Q: The target is segment polarity protein dishevelled homolog DVL-1, and the binder is an antibody Fv with a heavy chain (HC) and a light chain (LC).

Target sequence: GPLGSDHSLNIVTVTLNMERHHFLGISIVGQSNDRGDGGIYIGSIMKGGAVAADGRIEPGDMLLQVNDVNFENMSNDDAVRVLREIVSQTGPISLTVAKATD

Starting Fv, HC then LC, each numbered sequentially: VH: QVQLQESGPGLVKPSETLSLTCTVSGYSIEEIDLLGWIRQPPGKGLEWIGSIYVFGRENYNPSLKTRVTISVDTSKNQFSLKLSSVTAADTAVYYCARADTIRYGDISYYKLSFDIWGQGTMVTVSS VL: QSALTQPPSASGSPGQSVTISCTGTSSDSERYFSVSWYQQHPGKAPKLMIYEDSKRPSGVPDRFSGSKSGNTASLTVSGLQAEDEADYYCSSWDRLLRAVFGGGTKLTVL

Structure prediction before any mutation:
Amino acid sequence: GPLGSDHSLNIVTVTLNMERHHFLGISIVGQSNDRGDGGIYIGSIMKGGAVAADGRIEPGDMLLQVNDVNFENMSNDDAVRVLREIVSQTGPISLTVAKATD
Amino acid sequence: QVQLQESGPGLVKPSETLSLTCTVSGYSIEEIDLLGWIRQPPGKGLEWIGSIYVFGRENYNPSLKTRVTISVDTSKNQFSLKLSSVTAADTAVYYCARADTIRYGDISYYKLSFDIWGQGTMVTVSS
Amino acid sequence: QSALTQPPSASGSPGQSVTISCTGTSSDSERYFSVSWYQQHPGKAPKLMIYEDSKRPSGVPDRFSGSKSGNTASLTVSGLQAEDEADYYCSSWDRLLRAVFGGGTKLTVL
């Protein structure tokens, strides 16, 4: 996983109320590795969506969790499938990311 | 089928601005998330200039960032490159290209590969 | 200079296999995403041959294969044919979605 030894990551959880914006407005990219679990990252943030309006999530951030589903022991394909299922439902969406380090 | 075609002046004087347009046909530019410009000096390799997310923001090669602007005109189904203060080192074939994406409802997955390229246009910087 | 290093040339006889390396794609650093490979014949635009390290677009023959191990991605061309003579470029993207190309490899079919 993205957590190393005992040093902390910059982890942010954003809860998006989908009443005002009807879509997330993100593109994602998967990090490759030979196990298929290299992680899912925010690629771009589209104007007019809920993520852009909130402003805390940025391109390059690693997506760690959506609502109650943590991706830590999950393949990239399974994480994308879960994300797709959650965004198709009604209600608020919570995104937990590890902020990109400079 | 999606096609990309570069257009613009083939000759630009030093210190002036190189300006190119990529016209997209067979597909609405509003459905293409990531569009790029790549150049190749004669006899040399490919160099990424920058990319634009159609409803987002631009990313540029750090070595060119201060001189480059990429923009989109959705009403004309076009995107553009401007490179200011050109020198002979900017002489190259310029390509526009599309990076492939997969749509999953209101999110997109980037494949990060340029699967469609224009045929390229030669731009010479000379007095 | 390019962050992805390729040999400047490679060669093989018809029917043989040739492997072109692309170094700087370390999975340990996690600084670059998946690798793509492009073929370019003289005077033509590049053509995508491999994406996501090892996948082939429709229409690319299965004698072109890609792999990635540690810091190195590889393109293998088996059953070499005269038309495989071209320049080959690897490419990848950093986490800020800035693309980089390798310096290119001229493949000669002897």

Structures and outcomes alike are computed, not measured: they are predictions of binding, taken from a model's own scoring of the interface.

The first round makes three changes: HC Asp106→Lys and HC Ser108→Gly in CDR-H3, and LC Arg95→Gly in CDR-L3. What happens?

A: The triple change scores far below the starting design, which remains the current lead. In the lead, HC Asp106 packs on target Phe23 and its side chain hydrogen-bonds to the backbone of target Leu24. Lys106 still reaches Phe23, but that side-chain bond is gone. Gly108 keeps the backbone pairing with target Ile26 and Ile28 while losing its packing on Ser27, and Gly95 gives up Arg95's packing and hydrogen bond on target Tyr41. Lost side-chain contacts probably contribute, though the round can't say which change costs most.

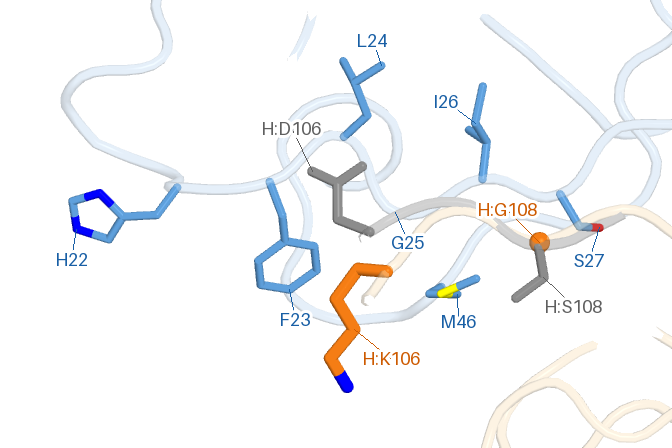
HC Asp106→Lys and Ser108→Gly near target Phe23, Leu24, Ile26 and Ser27, with the old side chains gray, the new ones orange and the target's residues blue. These views use one predicted model apiece and draw its polar contacts as dashes; some don't hold up in repeat predictions, and the text doesn't count them.

Q: Next, from the same lead, come HC Tyr53→Arg in CDR-H2, LC Tyr32→Arg in CDR-L1 and LC Leu97→Lys in CDR-L3. How does this positively charged set fare?

A: It is predicted to weaken binding, so the lead doesn't change. HC Tyr53 packs on target Ser44; Arg53 keeps only a hydrogen bond from its backbone to that residue. LC Tyr32's backbone bond to target Gln31 fades to a marginal contact, and Lys97 loses Leu97's packing on target Gly43. The whole pose also shifts, and HC Tyr110 lets go of Gly43 and Ser44. Swapping two aromatic residues and a leucine for long charged ones may suit these packed spots poorly, but the three effects can't be separated.

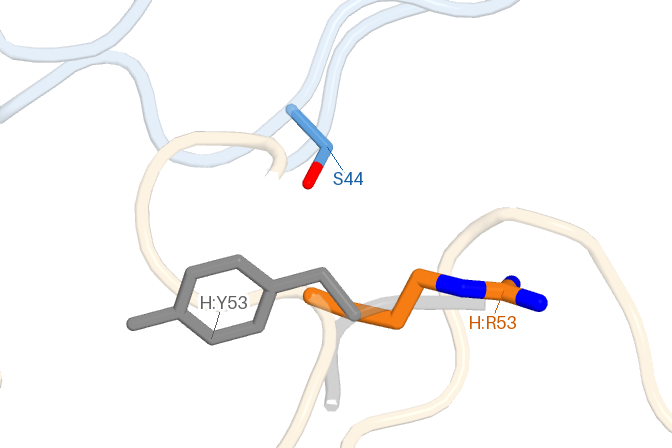
HC Tyr53→Arg beside target Ser44, with the old binder laid onto the new pose.

Q: What about LC Tyr32→Val and Phe33→Asp, both in CDR-L1, together with LC Arg95→Trp in CDR-L3?

A: This round scores far below the current lead, and none of it is kept. Before the changes, LC Phe33 packs on target Val29, Gly30, Gln31 and Tyr41, while LC Arg95 packs on and hydrogen-bonds to the same Tyr41. Afterwards the model can't place the binder reliably, so the new contacts can't be read. A negative charge in place of the Phe33 ring is a plausible cause, but the other two changes may matter as much.

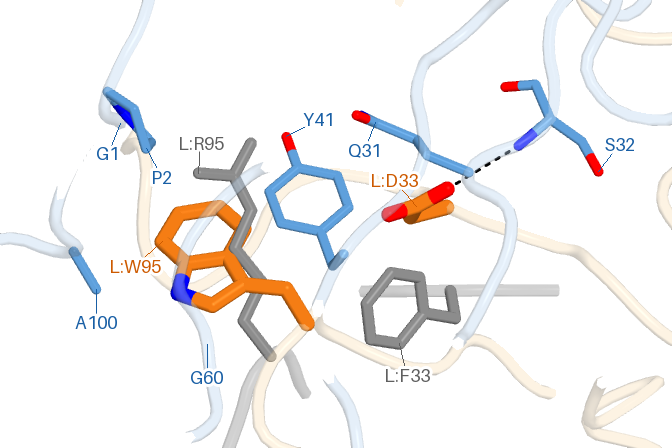
LC Arg95→Trp and Phe33→Asp, drawn with target residues including Gln31, Ser32, Tyr41, Gly60 and Ala100.

Q: Then take LC Phe33 by itself. What does Phe33→Glu do?

A: On its own, this change scores far below the lead, which stands. Phe33 is the residue that packs across Val29, Gly30, Gln31 and Tyr41 of the target, and with Glu33 the model again settles on no dependable pose. Here the loss belongs to one residue: a charged side chain probably can't replace the greasy packing of the aromatic ring.

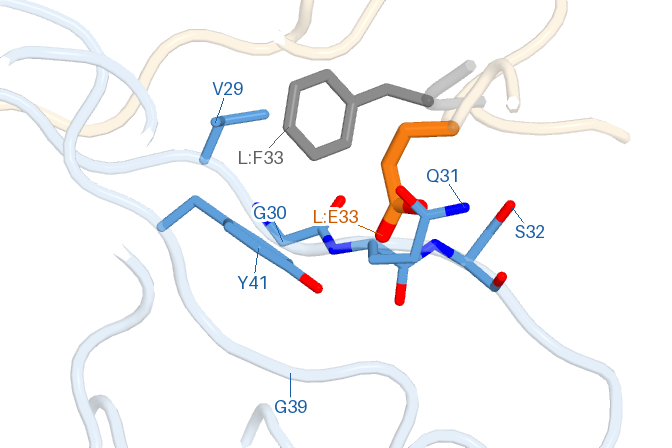
LC Phe33→Glu near target Val29, Gly30, Gln31 and Tyr41, with the variant laid onto the earlier design's pose.

Q: Back in CDR-H3, HC Asp106→Tyr is tried alone. Does an aromatic residue suit this spot next to target Phe23?

A: Tyr106 scores below the current lead, and Asp106 stays. The tyrosine still packs on Phe23, but the side-chain hydrogen bond to the backbone of Leu24 disappears. New packing by HC Ile107 on target Val87 and by LC Arg95 on target Ala100 doesn't make up for it. The likely reason is that the lost polar contact is worth more than the added ring.

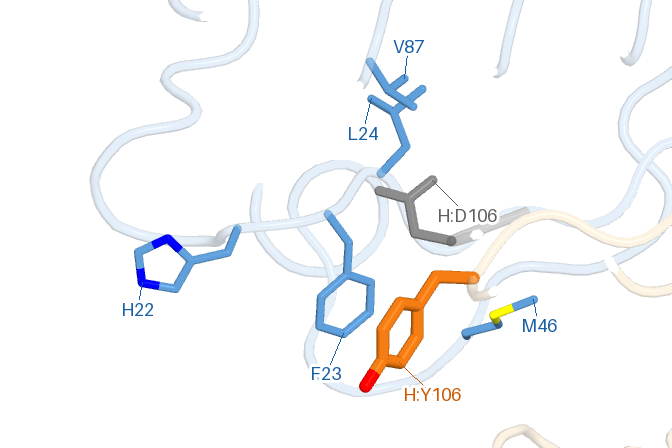
HC Asp106→Tyr beside target Phe23, Leu24 and Val87.

Q: The following round changes three CDR-L1 residues: LC Glu30→Leu, Phe33→Trp and Ser34→Asn. What is the prediction?

A: Binding is predicted to weaken, so the lead carries on unchanged. Trp33 still packs on target Gln31 and Tyr41 but no longer on Val29 and Gly30. Asn34 gains hydrogen bonds to target Ser32 and to the backbone of Gly30, while residue 30 has no steady contact either way. The bulkier tryptophan may fit less well than phenylalanine, yet the changes came together, and Asn34's new bonds clearly don't rescue the score.

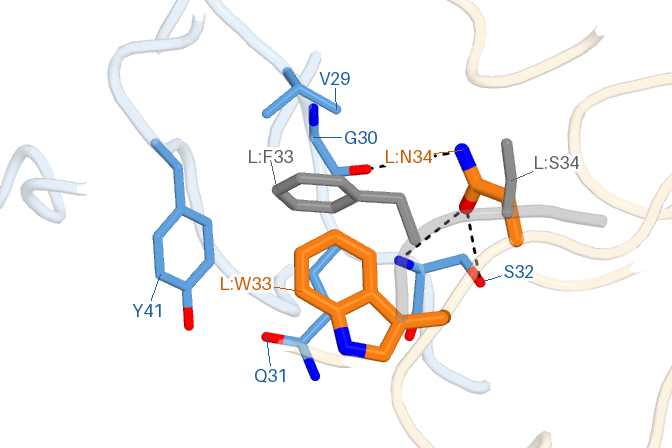
LC Phe33→Trp and Ser34→Asn near target Gly30, Gln31, Ser32 and Tyr41.

Q: Now HC Tyr109→Trp in CDR-H3 is combined with LC Tyr32→Asp and LC Leu97→Ser. Where does that land?

A: Far below the lead, which is retained. HC Tyr109 is a busy residue there: it packs on Ile28, Val29, Gly30 and Val80 of the target, and its side chain hydrogen-bonds to the backbone of Gly30. With all three changes made, the model has no trustworthy pose, so the fate of those contacts is unknown. Trp109's extra bulk could be a problem, as could the new charge at LC position 32; nothing here separates them.

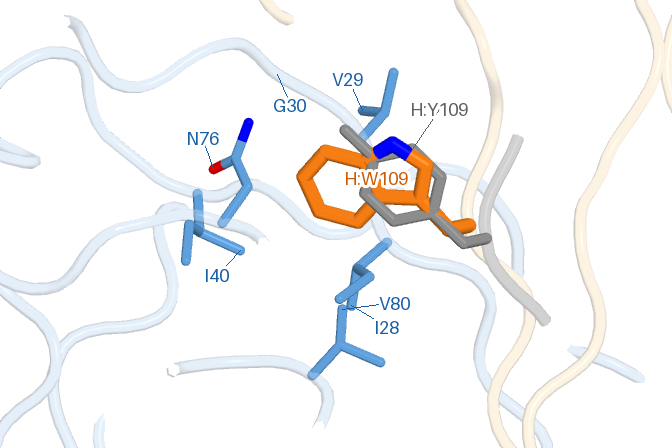
HC Tyr109→Trp among target Ile28, Val29, Gly30 and Val80.

Q: One position further along CDR-H3, HC Tyr110→Asn is made alone. This trades a large aromatic side chain for a small polar one. What follows?

A: It scores above the lead and becomes the new current lead, so Asn110 is carried forward. Tyr110 packs on target Ser27, Gly43 and Ser44 and hydrogen-bonds to Ser44. Asn110 drops those contacts, keeps the backbone pairing with Ile28 and packs on Val29. On a count of contacts this looks like a loss, and HC Tyr109 also gives up its bond to Gly30. Perhaps a smaller side chain simply sits more easily here, but the contacts don't really explain the gain.

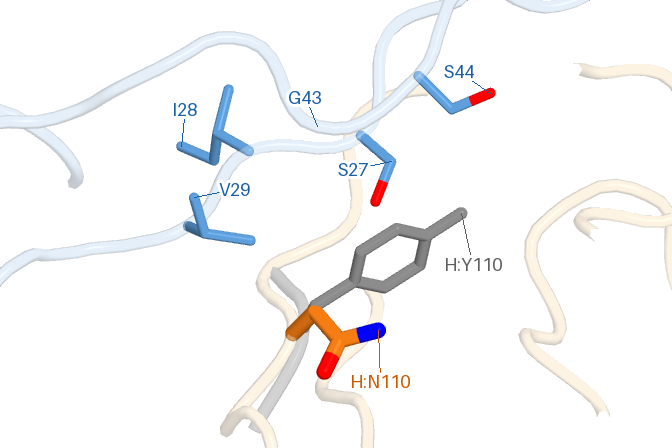
HC Tyr110→Asn near target Ser27, Ile28, Val29, Gly43 and Ser44.

Q: On the Asn110 lead, the next round combines HC Glu31→Pro in CDR-H1, HC Ser108→Ala in CDR-H3 and LC Leu96→Phe in CDR-L3. How does it compare?

A: It scores far below the lead, and all three changes are dropped. Pro31 loses a contact with target Met46 that was marginal to begin with. Ala108 keeps its backbone pairing with Ile26 and Ile28, exchanging a side-chain hydrogen bond to Ser27 for packing on it. Phe96 gains packing on target Thr101, while HC Tyr109 loses Val80. These modest shifts don't account for so large a drop, and no single change can be blamed.

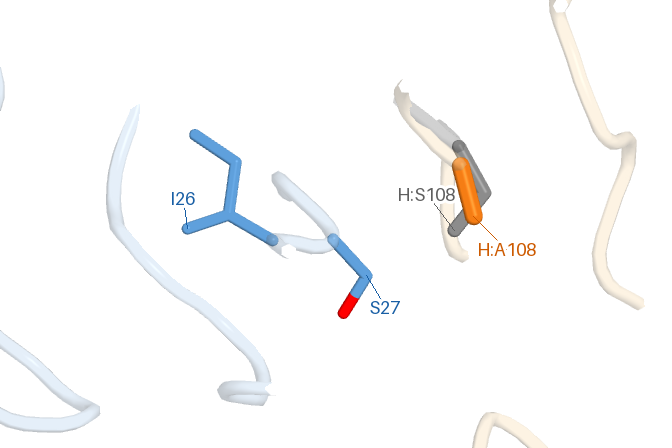
HC Ser108→Ala beside target Ile26 and Ser27.

Q: What if HC Tyr53→Met and Phe55→Leu in CDR-H2 are joined by HC Ser108→Phe?

A: The result is level with the current lead, so nothing is adopted. Met53 packs only on target Ser44, where Tyr53 also covers Ser27 and Gly43. Leu55 adds packing on Met46 and keeps its backbone pairing with Lys47. Phe108 packs on Ser27 and Met46 but retains only the Ile28 half of its backbone pairing. Gains and losses may roughly cancel, all of them among hydrophobic or uncharged side chains.

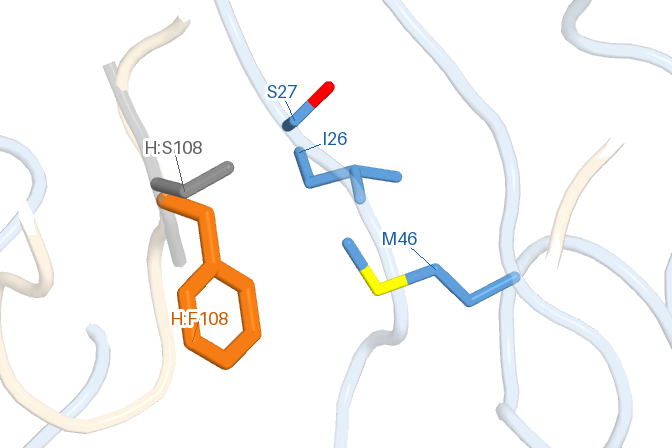
HC Ser108→Phe near target Ile26, Ser27 and Met46.

Q: HC Ile32→Leu, in CDR-H1, is a subtle change of shape. Does it register on its own?

A: Hardly: it scores about the same as the lead, and Ile32 stays for now. The contacts do change, since Ile32 packs on target Met46 alone, whereas Leu32 also reaches Ile26, Ser27 and Ser44. HC Phe55 picks up Met46 as well. The two residues are equally greasy and similar in size, which may be why the prediction doesn't move.

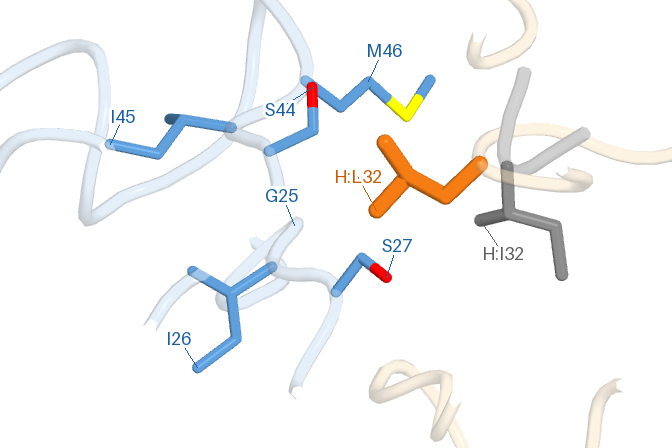
HC Ile32→Leu near target Ile26, Ser27, Ser44 and Met46.

Q: And HC Leu112→Phe, near the end of CDR-H3?

A: This single change scores far below the lead, so Leu112 remains. Both versions pack on target Val29, and with Phe112 HC Tyr109 even regains its hydrogen bond to the backbone of Gly30. The contacts therefore don't explain the drop. The larger ring may be too big for its surroundings, but that is only a guess from size.

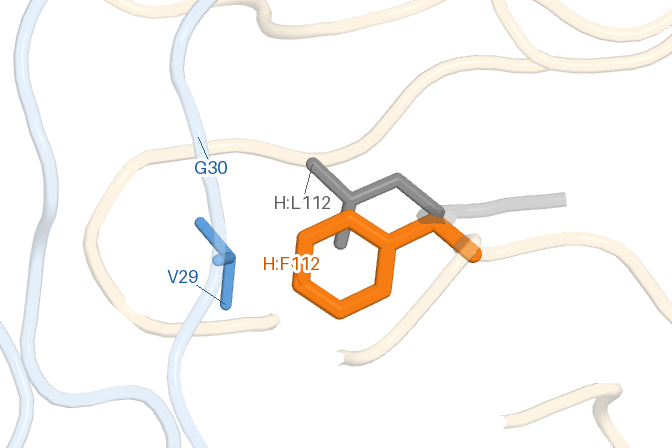
HC Leu112→Phe beside target Val29 and Gly30.

Q: HC position 106 comes up again, this time as Asp106→Trp alone. Does a still larger ring do anything different?

A: Trp106 is predicted to weaken binding, and the lead keeps Asp106. The tryptophan packs on Phe23, Leu24 and Val87 of the target, more surface than Asp106 touches, but it has no hydrogen bond to the Leu24 backbone. As with tyrosine and lysine at this position, losing that bond is the likeliest reason, and wider packing doesn't compensate.

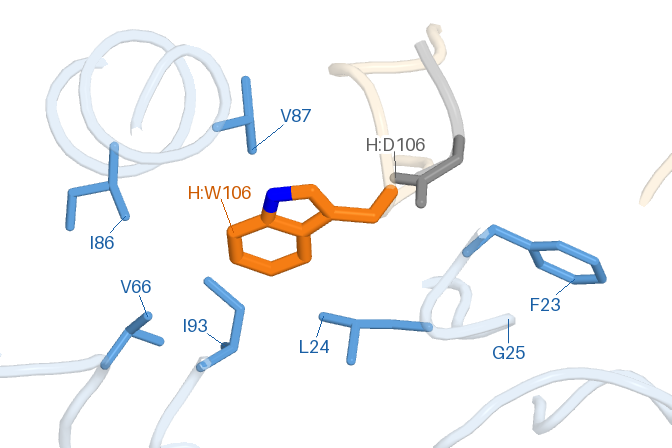
HC Asp106→Trp near target Phe23, Leu24 and Val87.

Q: Next are HC Ile107→Leu and Ser108→Asp in CDR-H3, with LC Phe33→Arg in CDR-L1. What does the model say?

A: The set scores below the current lead and is set aside. Leu107 trades target Val87 for Val80 and Arg84 while holding on to Ile26 and Leu83, and Asp108 keeps its backbone pairing. Arg33 hydrogen-bonds to target Tyr41 and packs on Gln31, but it loses Phe33's packing on Val29, Gly30 and Tyr41. A charge at LC position 33 is a reasonable suspect, given what Glu33 does alone, though this round doesn't isolate it.

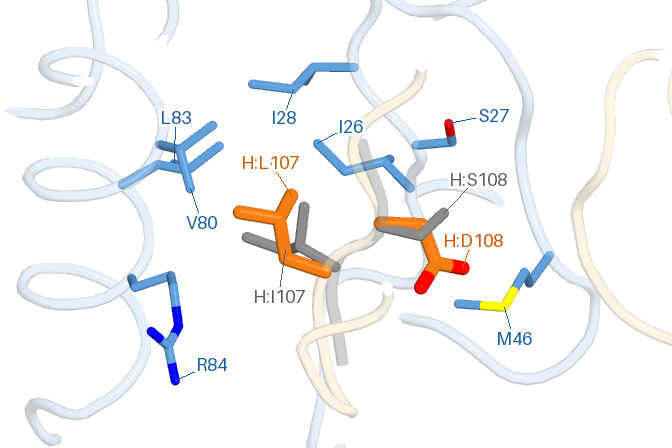
HC Ile107→Leu and Ser108→Asp near target Ile26, Ser27, Val80, Leu83 and Arg84.

Q: Now HC Ile32→Leu returns alongside HC Ser108→Ala and LC Phe33→Leu. How do the three do together?

A: Together they score above the lead, and all three are carried forward into a new current lead. Leu32 spreads over Ile26, Ser27, Ser44 and Met46 of the target. Ala108 keeps its backbone pairing and packs on Ser27, which HC Asn110 now hydrogen-bonds. Leu33 holds Gln31 and Tyr41, lets go of Val29 and Gly30, and pairs backbone to backbone with Ser32. Leu33 stays hydrophobic with less bulk, which may help. Since Leu32 alone is neutral, the gain must involve the other changes or the combination.

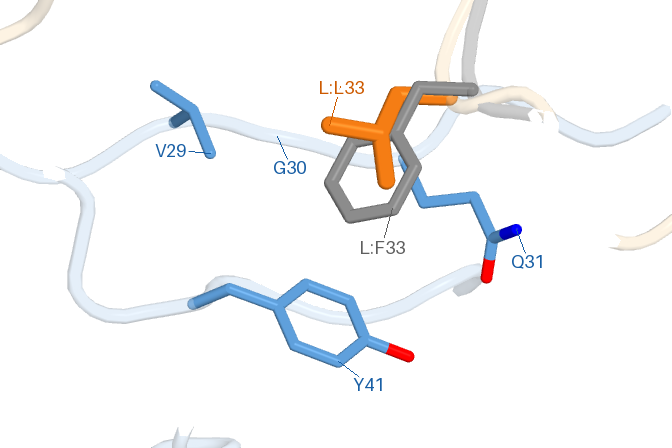
LC Phe33→Leu near target Val29, Gly30, Gln31 and Tyr41.

Q: On that lead, HC Glu31→Pro is combined with HC Leu32→Ile and LC Leu33→Val. What changes?

A: The score falls far below the lead, which is kept intact. Pro31 nearly loses target Met46, Ile32 shrinks back to Met46 alone, and Val33 makes only marginal contact with Gln31 and Tyr41, without the backbone pairing to Ser32. LC Tyr32 and Arg95 also lose their bonds to Gln31 and Gly60. Valine's shorter side chain probably reaches less well than leucine's, but the blame is shared among three changes.

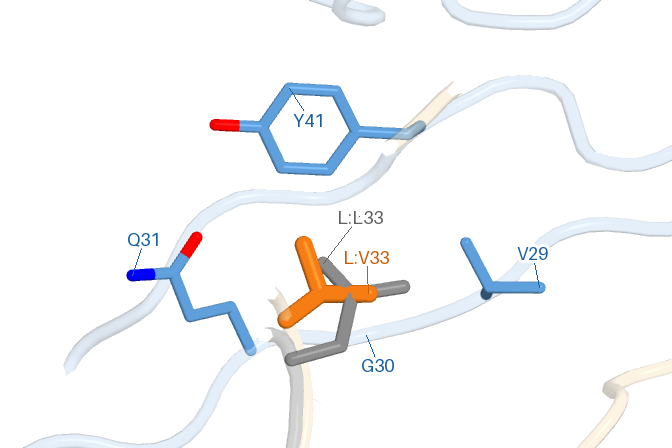
LC Leu33→Val near target Gly30, Gln31 and Tyr41.

Q: Then HC Tyr104→Phe and Asn110→Leu in CDR-H3 are paired with LC Tyr32→Leu. Better or worse?

A: Worse: binding is predicted to weaken, and the lead stands. Phe104 packs on Val80, Leu83 and Arg84, one residue more than Tyr104. Leu32 keeps the backbone bond to Gln31. Leu110 packs on Ser27 and Val29 but loses Asn110's side-chain hydrogen bond to Ser27, which is perhaps the clearest cost, alongside LC Arg95's lost bond to the Gly60 backbone. The round doesn't prove which change is responsible.

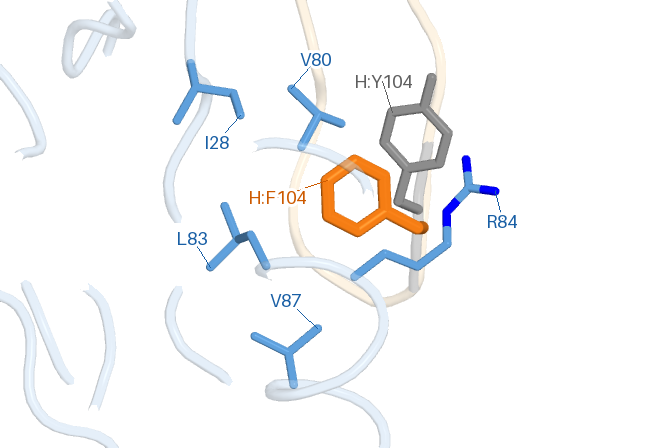
HC Tyr104→Phe near target Val80, Leu83 and Arg84.

Q: Which design leads overall, and how far has it come?

A: The best is the lead formed when HC Leu32, HC Ala108 and LC Leu33 join HC Asn110. It scores far above the starting design, with a confidently modelled interface.

Final Fv, HC then LC: VH: QVQLQESGPGLVKPSETLSLTCTVSGYSIEELDLLGWIRQPPGKGLEWIGSIYVFGRENYNPSLKTRVTISVDTSKNQFSLKLSSVTAADTAVYYCARADTIRYGDIAYNKLSFDIWGQGTMVTVSS VL: QSALTQPPSASGSPGQSVTISCTGTSSDSERYLSVSWYQQHPGKAPKLMIYEDSKRPSGVPDRFSGSKSGNTASLTVSGLQAEDEADYYCSSWDRLLRAVFGGGTKLTVL

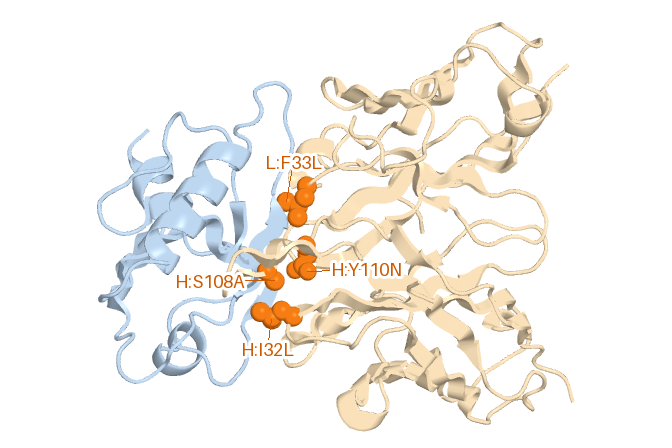
The whole final complex, target pale blue and binder pale orange, with the side chains that differ from the start as orange spheres.

Q: So what does this target want from a binder?

A: The predictions favor a CDR-H3 that pairs its backbone with target Ile26 and Ile28 through HC positions 108 and 110. Within it, position 106 wants aspartate, whose side chain bonds to the Leu24 backbone; tyrosine and tryptophan each score lower alone. Position 110 favors asparagine over tyrosine, and position 112 leucine over phenylalanine. HC Ile107 fills the greasy patch around Leu24, Ile28, Leu83 and Val87. Position 108 is less clear, because alanine appears in both a losing and a winning set.

In CDR-H1, leucine or isoleucine at position 32 suits the area around Met46, and keeping Glu31 looks prudent, since proline appears only in sets that score far lower. On the light chain, position 33 wants a hydrophobic side chain of moderate size against Gln31 and Tyr41. Leucine sits in the best design, glutamate alone is severely penalized, and the sets with aspartate, arginine, tryptophan or valine all score lower. LC Arg95, which packs on Tyr41 and Ala100 and bonds to the Gly60 backbone, also seems worth keeping, though it was only ever changed in company. Above all, the predictions advise against giving up a well-placed polar contact for a bigger ring, or putting charge where the binder packs.